A binder for this site on a GAF domain-containing protein has a mixed surface to cover: alanine, proline, leucine and tryptophan side chains lie among charged and polar groups that are costly to strip of water. The structures and binding outcomes described here all come from computational prediction, not from measurement.

Target sequence: MEQSSDLNPILSAFQKDLHAGTPPLDALRAILTATSGRAVGLWRRQDDTLLQIGFCTVDDMPAETHDAFAAATKHVPLNETGLGIVKAVQTAAPALADLDTQATVLETSATWLARFAARRSLAVPTLSNGTINGVLAVSTAKDLTPGHAEWDLICRLAAELGDLLPTSD

Starting minibinder, 79 residues: DDDDDDEEDDDFAMQYENLFPEDLEKAAKKLSRKEVKIILKFFKKMRRHFKRLGYKHKYGLFLRYYQERIDVLEEVLAQ

In silico complex, binder last:
């Protein structure tokens, strides 16, 4: 698929920064471009907490909005039931948040979607040998749906990122 | 394959994607049979999607997740 040509350059950019212990902002920005996303982040699991590895937004995002979310998700307890990144780890499955849904339990994510001027977010657990060690999440203004190239790219990235994340230290 | 009707159905079904199985069962019992079938179709699509994407065991947890929800909805429809 045309989107699979983005996979290797993005993974290489992740590997460079993650190996160096620096936030992988170039790779995250490349995801925003490839998905036409509004916000993107990567978190690593440590025990009962998600630790933010990196977060970035489109250039026209208000700085207040960027800074508020980055601060709010710097350390996230795995009992925060309203966030898609937490739900994805709890359920070991992709978590979908939509601005207009009435049946979701992801109310905190829906509030942030409105602030991002986004409609949907997809949070996909990262995997290392079948074990969940993190989560990659993208918020988009598009109707992100299973089978779309952007969805496939995010899922493929998450599956490969698990082996690149630092082990607990 | 390119039928746009599925996209509107997927939008409806995604409202139920993140529910635990017991909550999904409760919600499904309040829905019409047509609505339950739309959600069931979406979960089967997700299972197929991760089977197609997976290399061996990488998505085994995701496949189990969707299978549990498929089982719940099929039981509701059997009533």
């Amino acid at each position: 698929m045309e989107q699979s040509s983005d996979l290797n350059p993005i993974l290489s950019a992740f590997q460079k920064d993650l190996h160096a212990g620096t936030p992988p902002l170039d790779a995250l920005r490349a995801i925003l471009t490839a998905t036409s996303g509004r916000a993107v982040g990567l978190w690593r699991r440590q025990d009962d907490t998600l630790l933010q590895i990196g977060f970035c937004t489109v250039d026209d995002m208000p700085a207040e909005t960027h800074d508020a979310f980055a601060a709010a998700t710097k350390h996230v307890p795995l009992n925060e039931t309203g966030l898609g990144i937490v739900k994805a780890v709890q359920t070991a499955a992709p978590a979908l948040a939509d601005l207009d849904t009435q049946a979701t339990v992801l109310e905190t994510s829906a509030t942030w979607l409105a602030r991002f001027a986004a409609r949907r977010s997809l949070a996909v657990p990262t995997l290392s040998n079948g074990t969940i060690n993190g989560v990659l999440a993208v918020s988009t203004a598009k109707d992100l749906t299973p089978g779309h190239a952007e969805w496939d790219l995010i899922c493929r990235l998450a599956a490969e990122l698990g082996d690149l994340l630092p082990t607990s230290d | 394959d390119d039928d746009d009707d599925d996209e509107e159905d997927d939008d409806f079904a995604m409202q139920y994607e993140n529910l635990f199985p017991e909550d999904l069962e409760k919600a499904a019992k309040k829905l019409s049979r047509k609505e339950v079938k739309i959600i069931l179709k979406f979960f089967k699509k997700m299972r197929r999607h991760f089977k197609r994407l997976g290399y061996k065991h990488k998505y085994g947890l995701f496949l189990r997740y969707y299978q549990e929800r498929i089982d719940v909805l099929e039981e509701v429809l059997a009533q």

At the start, the binder's first helix and the loop after it lie by the target's Leu96 and Arg120. Its third helix faces target Pro146, Trp151 and Asp152, and its fourth crosses target Ala92 to Pro94 and Val124 to Leu127. Each trial edits the best binder so far, called the baseline, and is compared with it.

## Trial 1: F62Q

F62Q, in the fourth helix, gives a poorer predicted binder. The binder's Phe62 rests on a nonpolar patch formed by target Ala92, Ala93, Pro94, Val124, Pro125 and Leu127. With glutamine there, the binder cannot be placed reliably, which suggests that a polar amide is no substitute for the ring. The baseline stays.

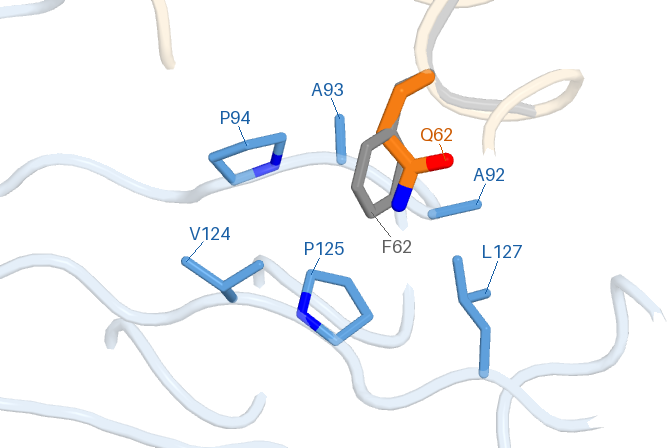
F62Q laid onto the earlier design's pose, with the old side chain in gray, the new one in orange, and target residues including Pro94, Val124 and Leu127 in blue. Only one of the repeated predictions is pictured each time, with dashes for its possible hydrogen bonds; some don't hold up in repeat predictions, and the text doesn't count them.

## Trial 2: E17M

E17M, in the loop after the first helix, ranks far higher. The binder's Glu17 only grazes target Pro94, Ala95 and Leu96, whereas methionine settles against Pro94, Leu96 and Trp151. A flexible, uncharged side chain probably suits this greasy surface much better than a carboxylate. Elsewhere, binder Tyr55 gains a hydrogen bond to target Glu160. This design becomes the baseline.

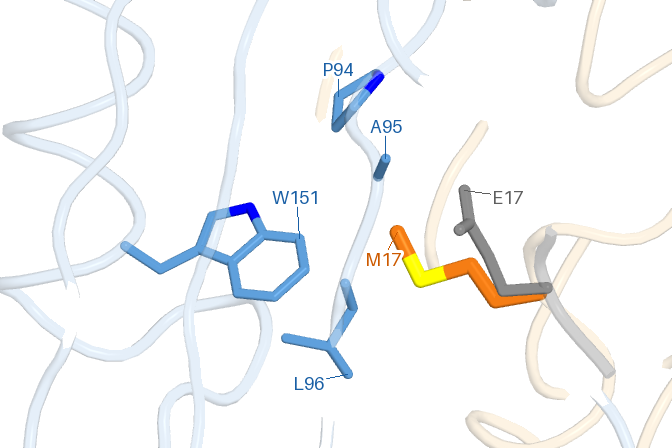
E17M beside target Pro94, Ala95, Leu96 and Trp151.

## Trial 3: L19F + Y59K

L19F + Y59K is predicted to weaken binding and is dropped. In the binder's loop, Phe19 makes fuller contact with target Ala103 than leucine does. In the fourth helix, however, Lys59 loses tyrosine's hydrogen bond to the target's Cys155 backbone and its contact with Ala159. The bond from binder Tyr55 to target Glu160 also goes. These losses may outweigh the gain, though neither edit is tested alone.

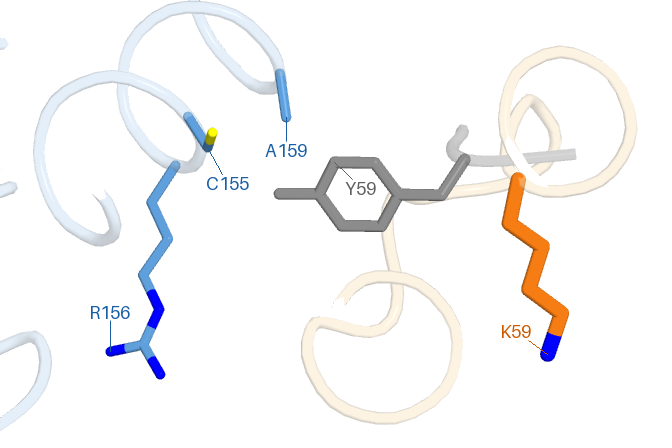
Y59K with target Cys155, Arg156 and Ala159.

## Trial 4: K45E

K45E leaves the ranking essentially unchanged. Lys45, in the binder's third helix, merely brushes target Pro146, and glutamate makes no lasting contact. Reversing a charge this peripheral seems to matter little, and the baseline keeps its lysine.

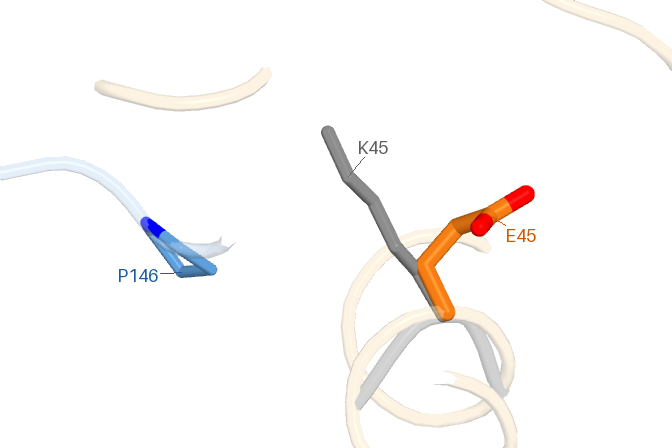
K45E near target Pro146.

## Trial 5: E7A

E7A ranks about level with the baseline. Glu7, in the binder's first helix, sits near the similarly charged target Asp143. Alanine removes that pairing and adds no stable contact. Any repulsion is presumably mild, perhaps screened by water. The edit is not kept.

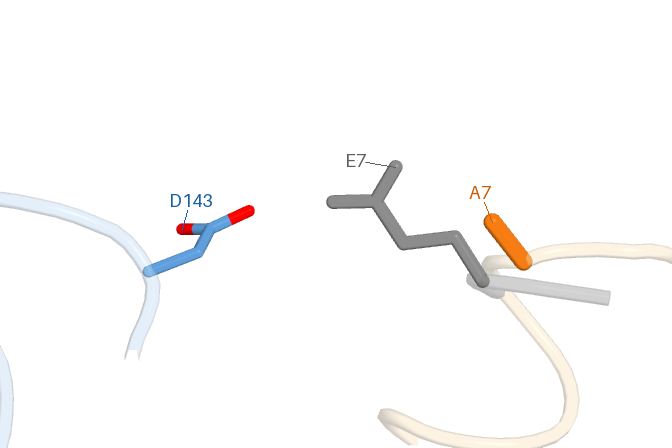
E7A near target Asp143.

## Trial 6: E7K + N18T

The calculation disfavors E7K + N18T. Binder Lys7 forms a salt bridge with target Asp143. In the loop, binder Thr18 still touches target Lys87 and Ala95, but lacks asparagine's contact with Thr104 and its hydrogen bond to the Leu96 backbone. That bond may be worth more than the new charge pair, although the two effects are not separated. Neither edit is carried forward.

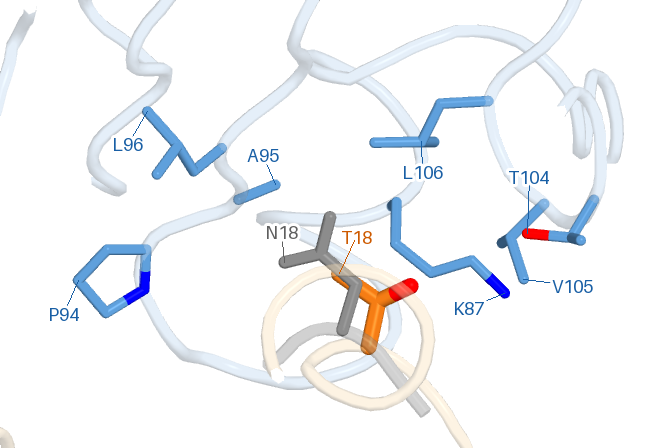
N18T among target residues including Lys87, Ala95, Leu96 and Thr104.

## Trial 7: F62I

F62I ranks lower. Of the broad target patch under the binder's Phe62, isoleucine reaches only Pro94. Nonpolar character alone thus appears insufficient, since a shorter, branched side chain cannot span what the flat ring covers. Phenylalanine stays.

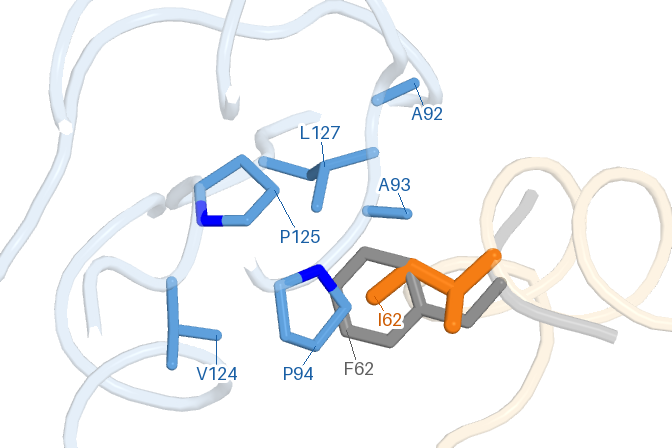
F62I with target Ala92, Ala93, Pro94, Val124, Pro125 and Leu127.

## Trial 8: M46I + F62H

M46I + F62H is a poorer predicted binder and is set aside. In the binder's third helix, Ile46 keeps methionine's contact with target Pro146 but loses Trp151. Binder His62 covers only target Ala93 and Pro94, and hydrogen bonds from binder Tyr55 and Tyr59 disappear. Histidine's smaller, more polar ring is a plausible cause, but either edit could contribute.

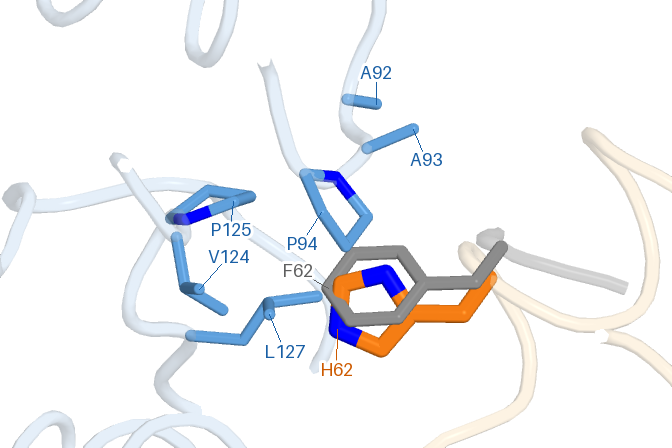
F62H with target residues including Ala93, Pro94 and Leu127.

## Trial 9: M14Y

M14Y, in the first helix, is predicted to strengthen binding. Both side chains lie against target Leu96 and Arg120, while binder Tyr16 and Phe42 lose contacts, so the contacts alone do not explain the gain. A broad, rigid ring may simply fit better against leucine and arginine's flat charged group. Tyr14 joins the baseline.

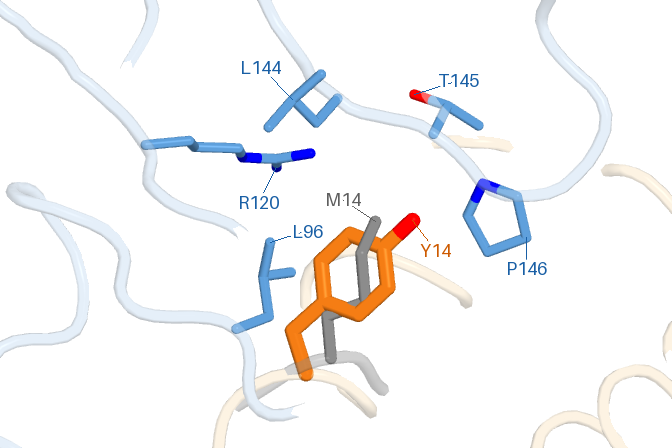
M14Y with target Leu96, Arg120 and Leu144 to Pro146.

## Trial 10: Y14E

With Y14E, the design ranks far lower. Binder Glu14 still touches target Leu96 and now forms a salt bridge with Arg120. That attraction probably fails to repay the loss of the ring and the cost of holding a charge beside leucine. The baseline retains tyrosine.

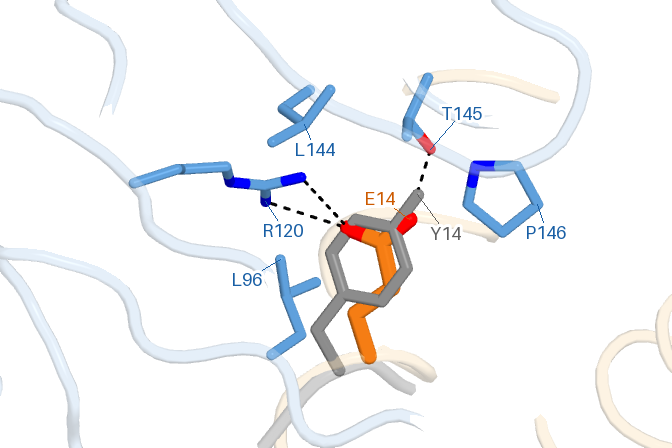
Y14E beside target Leu96, Arg120 and Leu144 to Pro146.

## Trial 11: L53F

L53F, in the third helix, is strongly disfavored by the calculation. Binder Leu53 lightly touches target Asp152, Cys155 and Arg156, while phenylalanine presses against Asp152. Farther away, binder Asn18 gains a backbone hydrogen bond to target Lys87 but loses Ala95, and binder Phe62 loses target Leu127. The bulky ring may shift the whole interface, though the size of the drop is not clearly explained. Leucine stays.

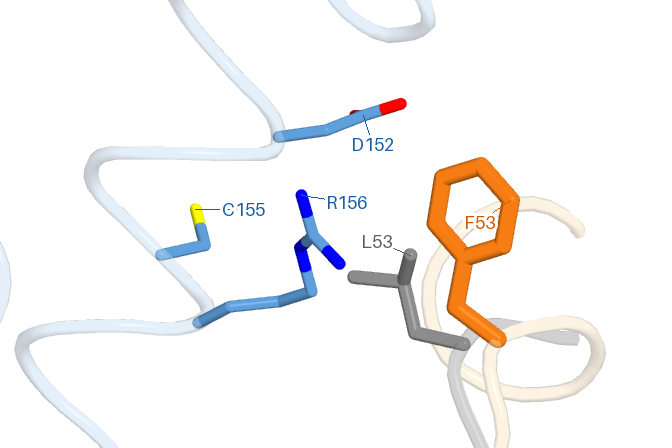
L53F with target Asp152, Cys155 and Arg156.

## Trial 12: H49Y + Y65R

H49Y + Y65R gives a better predicted binder. In the third helix, binder His49 touches target Pro146, whereas Tyr49 lies along Gly147, Trp151 and Asp152 and hydrogen-bonds to Asp152. In the fourth, binder Arg65 trades tyrosine's contacts with target Thr91 and Ala93 for Ala92. Binder Leu53 also settles against target Arg156. The ring and hydroxyl of Tyr49 seem well matched to their mixed surroundings, but the credit belongs to the pair, and both edits enter the baseline.

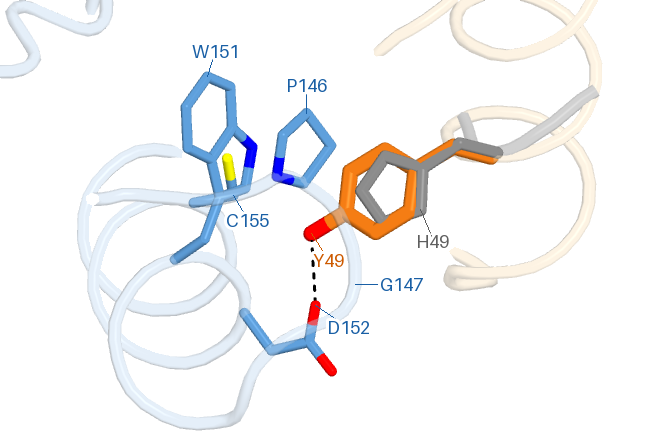
H49Y with target Pro146, Gly147, Trp151, Asp152 and Cys155.

## Trial 13: L61P

L61P is predicted to weaken binding. Leu61, in the binder's fourth helix, meets target Ala92, Leu127 and Ile132, and proline keeps only Leu127. The lost nonpolar contact is a likely cost, and proline, lacking a backbone amide hydrogen, may also strain the helix. The edit is discarded.

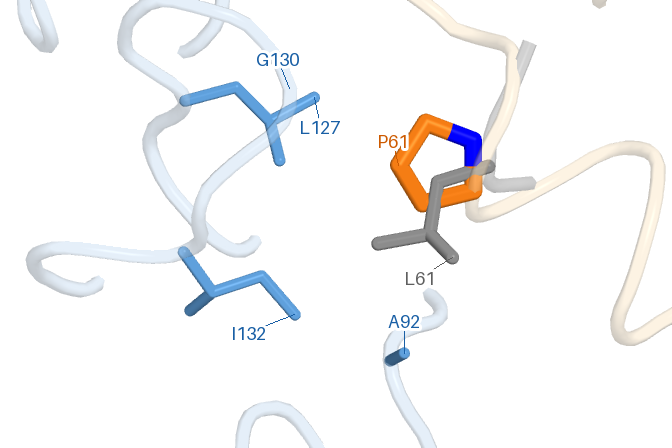
L61P with target Ala92, Leu127, Gly130 and Ile132.

## Trial 14: Y14E + F50Y

Y14E + F50Y ranks lower and is not kept. Binder Glu14 again touches target Leu96 and pairs with Arg120. In the third helix, binder Tyr50 preserves phenylalanine's contacts with target Pro94 and Cys155 and adds a hydrogen bond to Trp151. Trial 10 points to Y14E as the liability. The drop is smaller here, but the baseline differs too, so F50Y cannot be assumed to help.

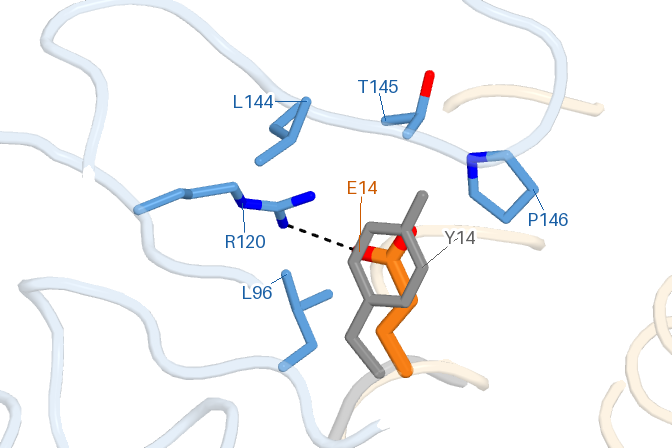
Y14E with target residues including Leu96, Arg120 and Pro146.

## Trial 15: Y59F + L61P

Y59F + L61P leaves predicted binding about the same. Binder Phe59 gives up the hydrogen bond to the target's Cys155 backbone but rests against Cys155 and Ala159. Binder Pro61 touches target Leu127 and Gly130, losing Ala92 and Ile132. Since L61P alone ranks lower against this same baseline, Y59F appears to compensate, for reasons the contacts leave unclear. The baseline is unchanged.

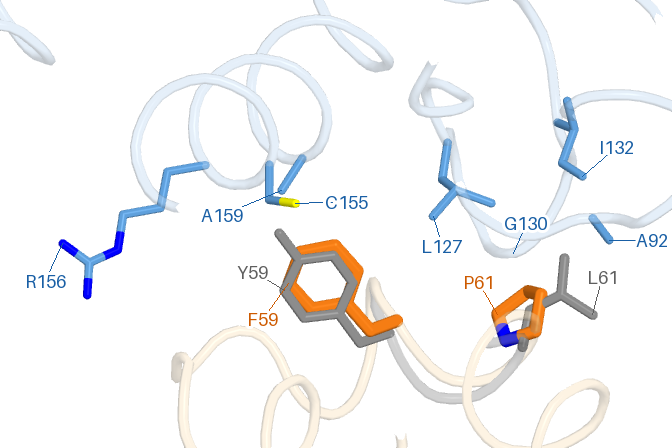
Y59F + L61P with target residues including Leu127, Gly130, Cys155 and Ala159.

## Trial 16: K56A

The calculation is indifferent to K56A. Neither lysine nor alanine at this fourth-helix position keeps in contact with the target, so there seems little to gain or lose. The edit is not adopted.

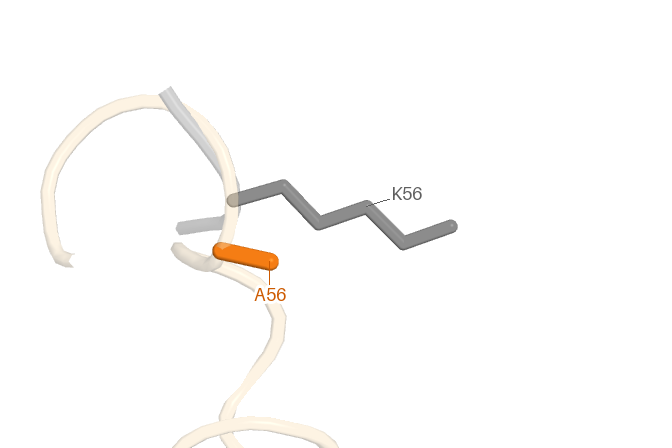
K56A, with no target residue near enough to be drawn.

## Trial 17: F62P + R65Y

F62P + R65Y yields a far poorer predicted binder and is rejected. In the baseline, binder Phe62 covers the patch around target Pro94 and binder Arg65 touches target Ala92, but the variant has no dependable placement from which to read contacts. Earlier baselines accommodate Tyr65, so suspicion falls on F62P, which removes the ring and puts proline in a helix.

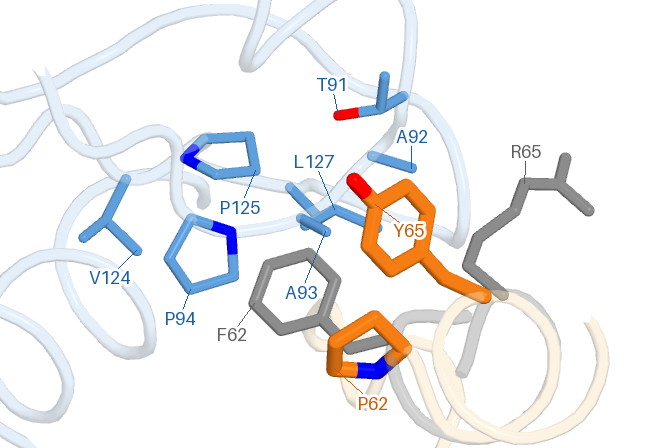
F62P + R65Y with target Thr91 to Pro94, Val124, Pro125 and Leu127.

## Trial 18: L61R

L61R ranks lower. Binder Arg61 keeps the contact with target Ala92 and hydrogen-bonds to the Gly130 backbone, but gives up Leu127 and Ile132. The polar bond apparently does not replace leucine's nonpolar fit, and the baseline stands.

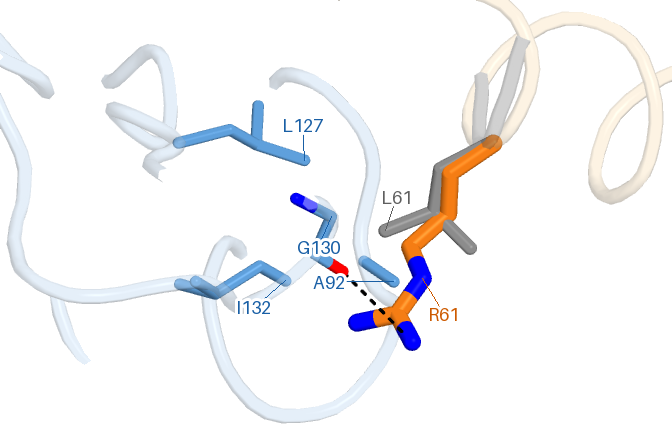
L61R with target Ala92, Leu127, Gly130 and Ile132.

## What the predictions favor

The best design overall comes from trial 12. It carries M14Y + E17M + H49Y + Y65R, ranks far higher than the start, and has a confidently predicted interface.

Final sequence: DDDDDDEEDDDFAYQYMNLFPEDLEKAAKKLSRKEVKIILKFFKKMRRYFKRLGYKHKYGLFLRRYQERIDVLEEVLAQ

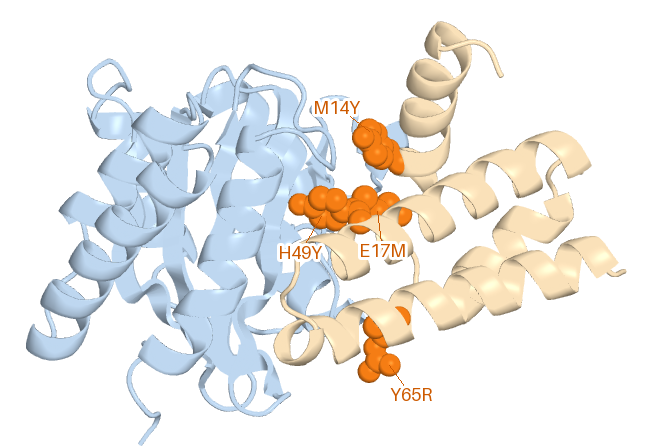
The whole final complex, with the target in pale blue, the binder in pale orange and the side chains that differ from the start as orange spheres.

Above all, the predictions favor covering the target's nonpolar surface around Pro94, Leu96, Leu127 and Trp151. On the binder, that means phenylalanine at 62, methionine at 17, tyrosine at 14 and leucine at 61. Binder Tyr49 and Arg65 are favored as a pair. Evidence from combined edits, which is less direct, supports keeping binder Asn18 for its bond to the target backbone, Met46, and an aromatic ring at 59, whose hydroxyl may be dispensable.

The predictions disfavor smaller or more polar replacements for binder Phe62, a bulky ring at 53, and proline at 61 as a lone edit. They also disfavor glutamate at 14 and arginine at 61, even though each makes a new polar bond. Single charge changes at binder positions 7, 45 and 56 make little difference. On this target, a new salt bridge or hydrogen bond is unlikely to improve predicted binding if it displaces a well-fitted nonpolar or aromatic side chain.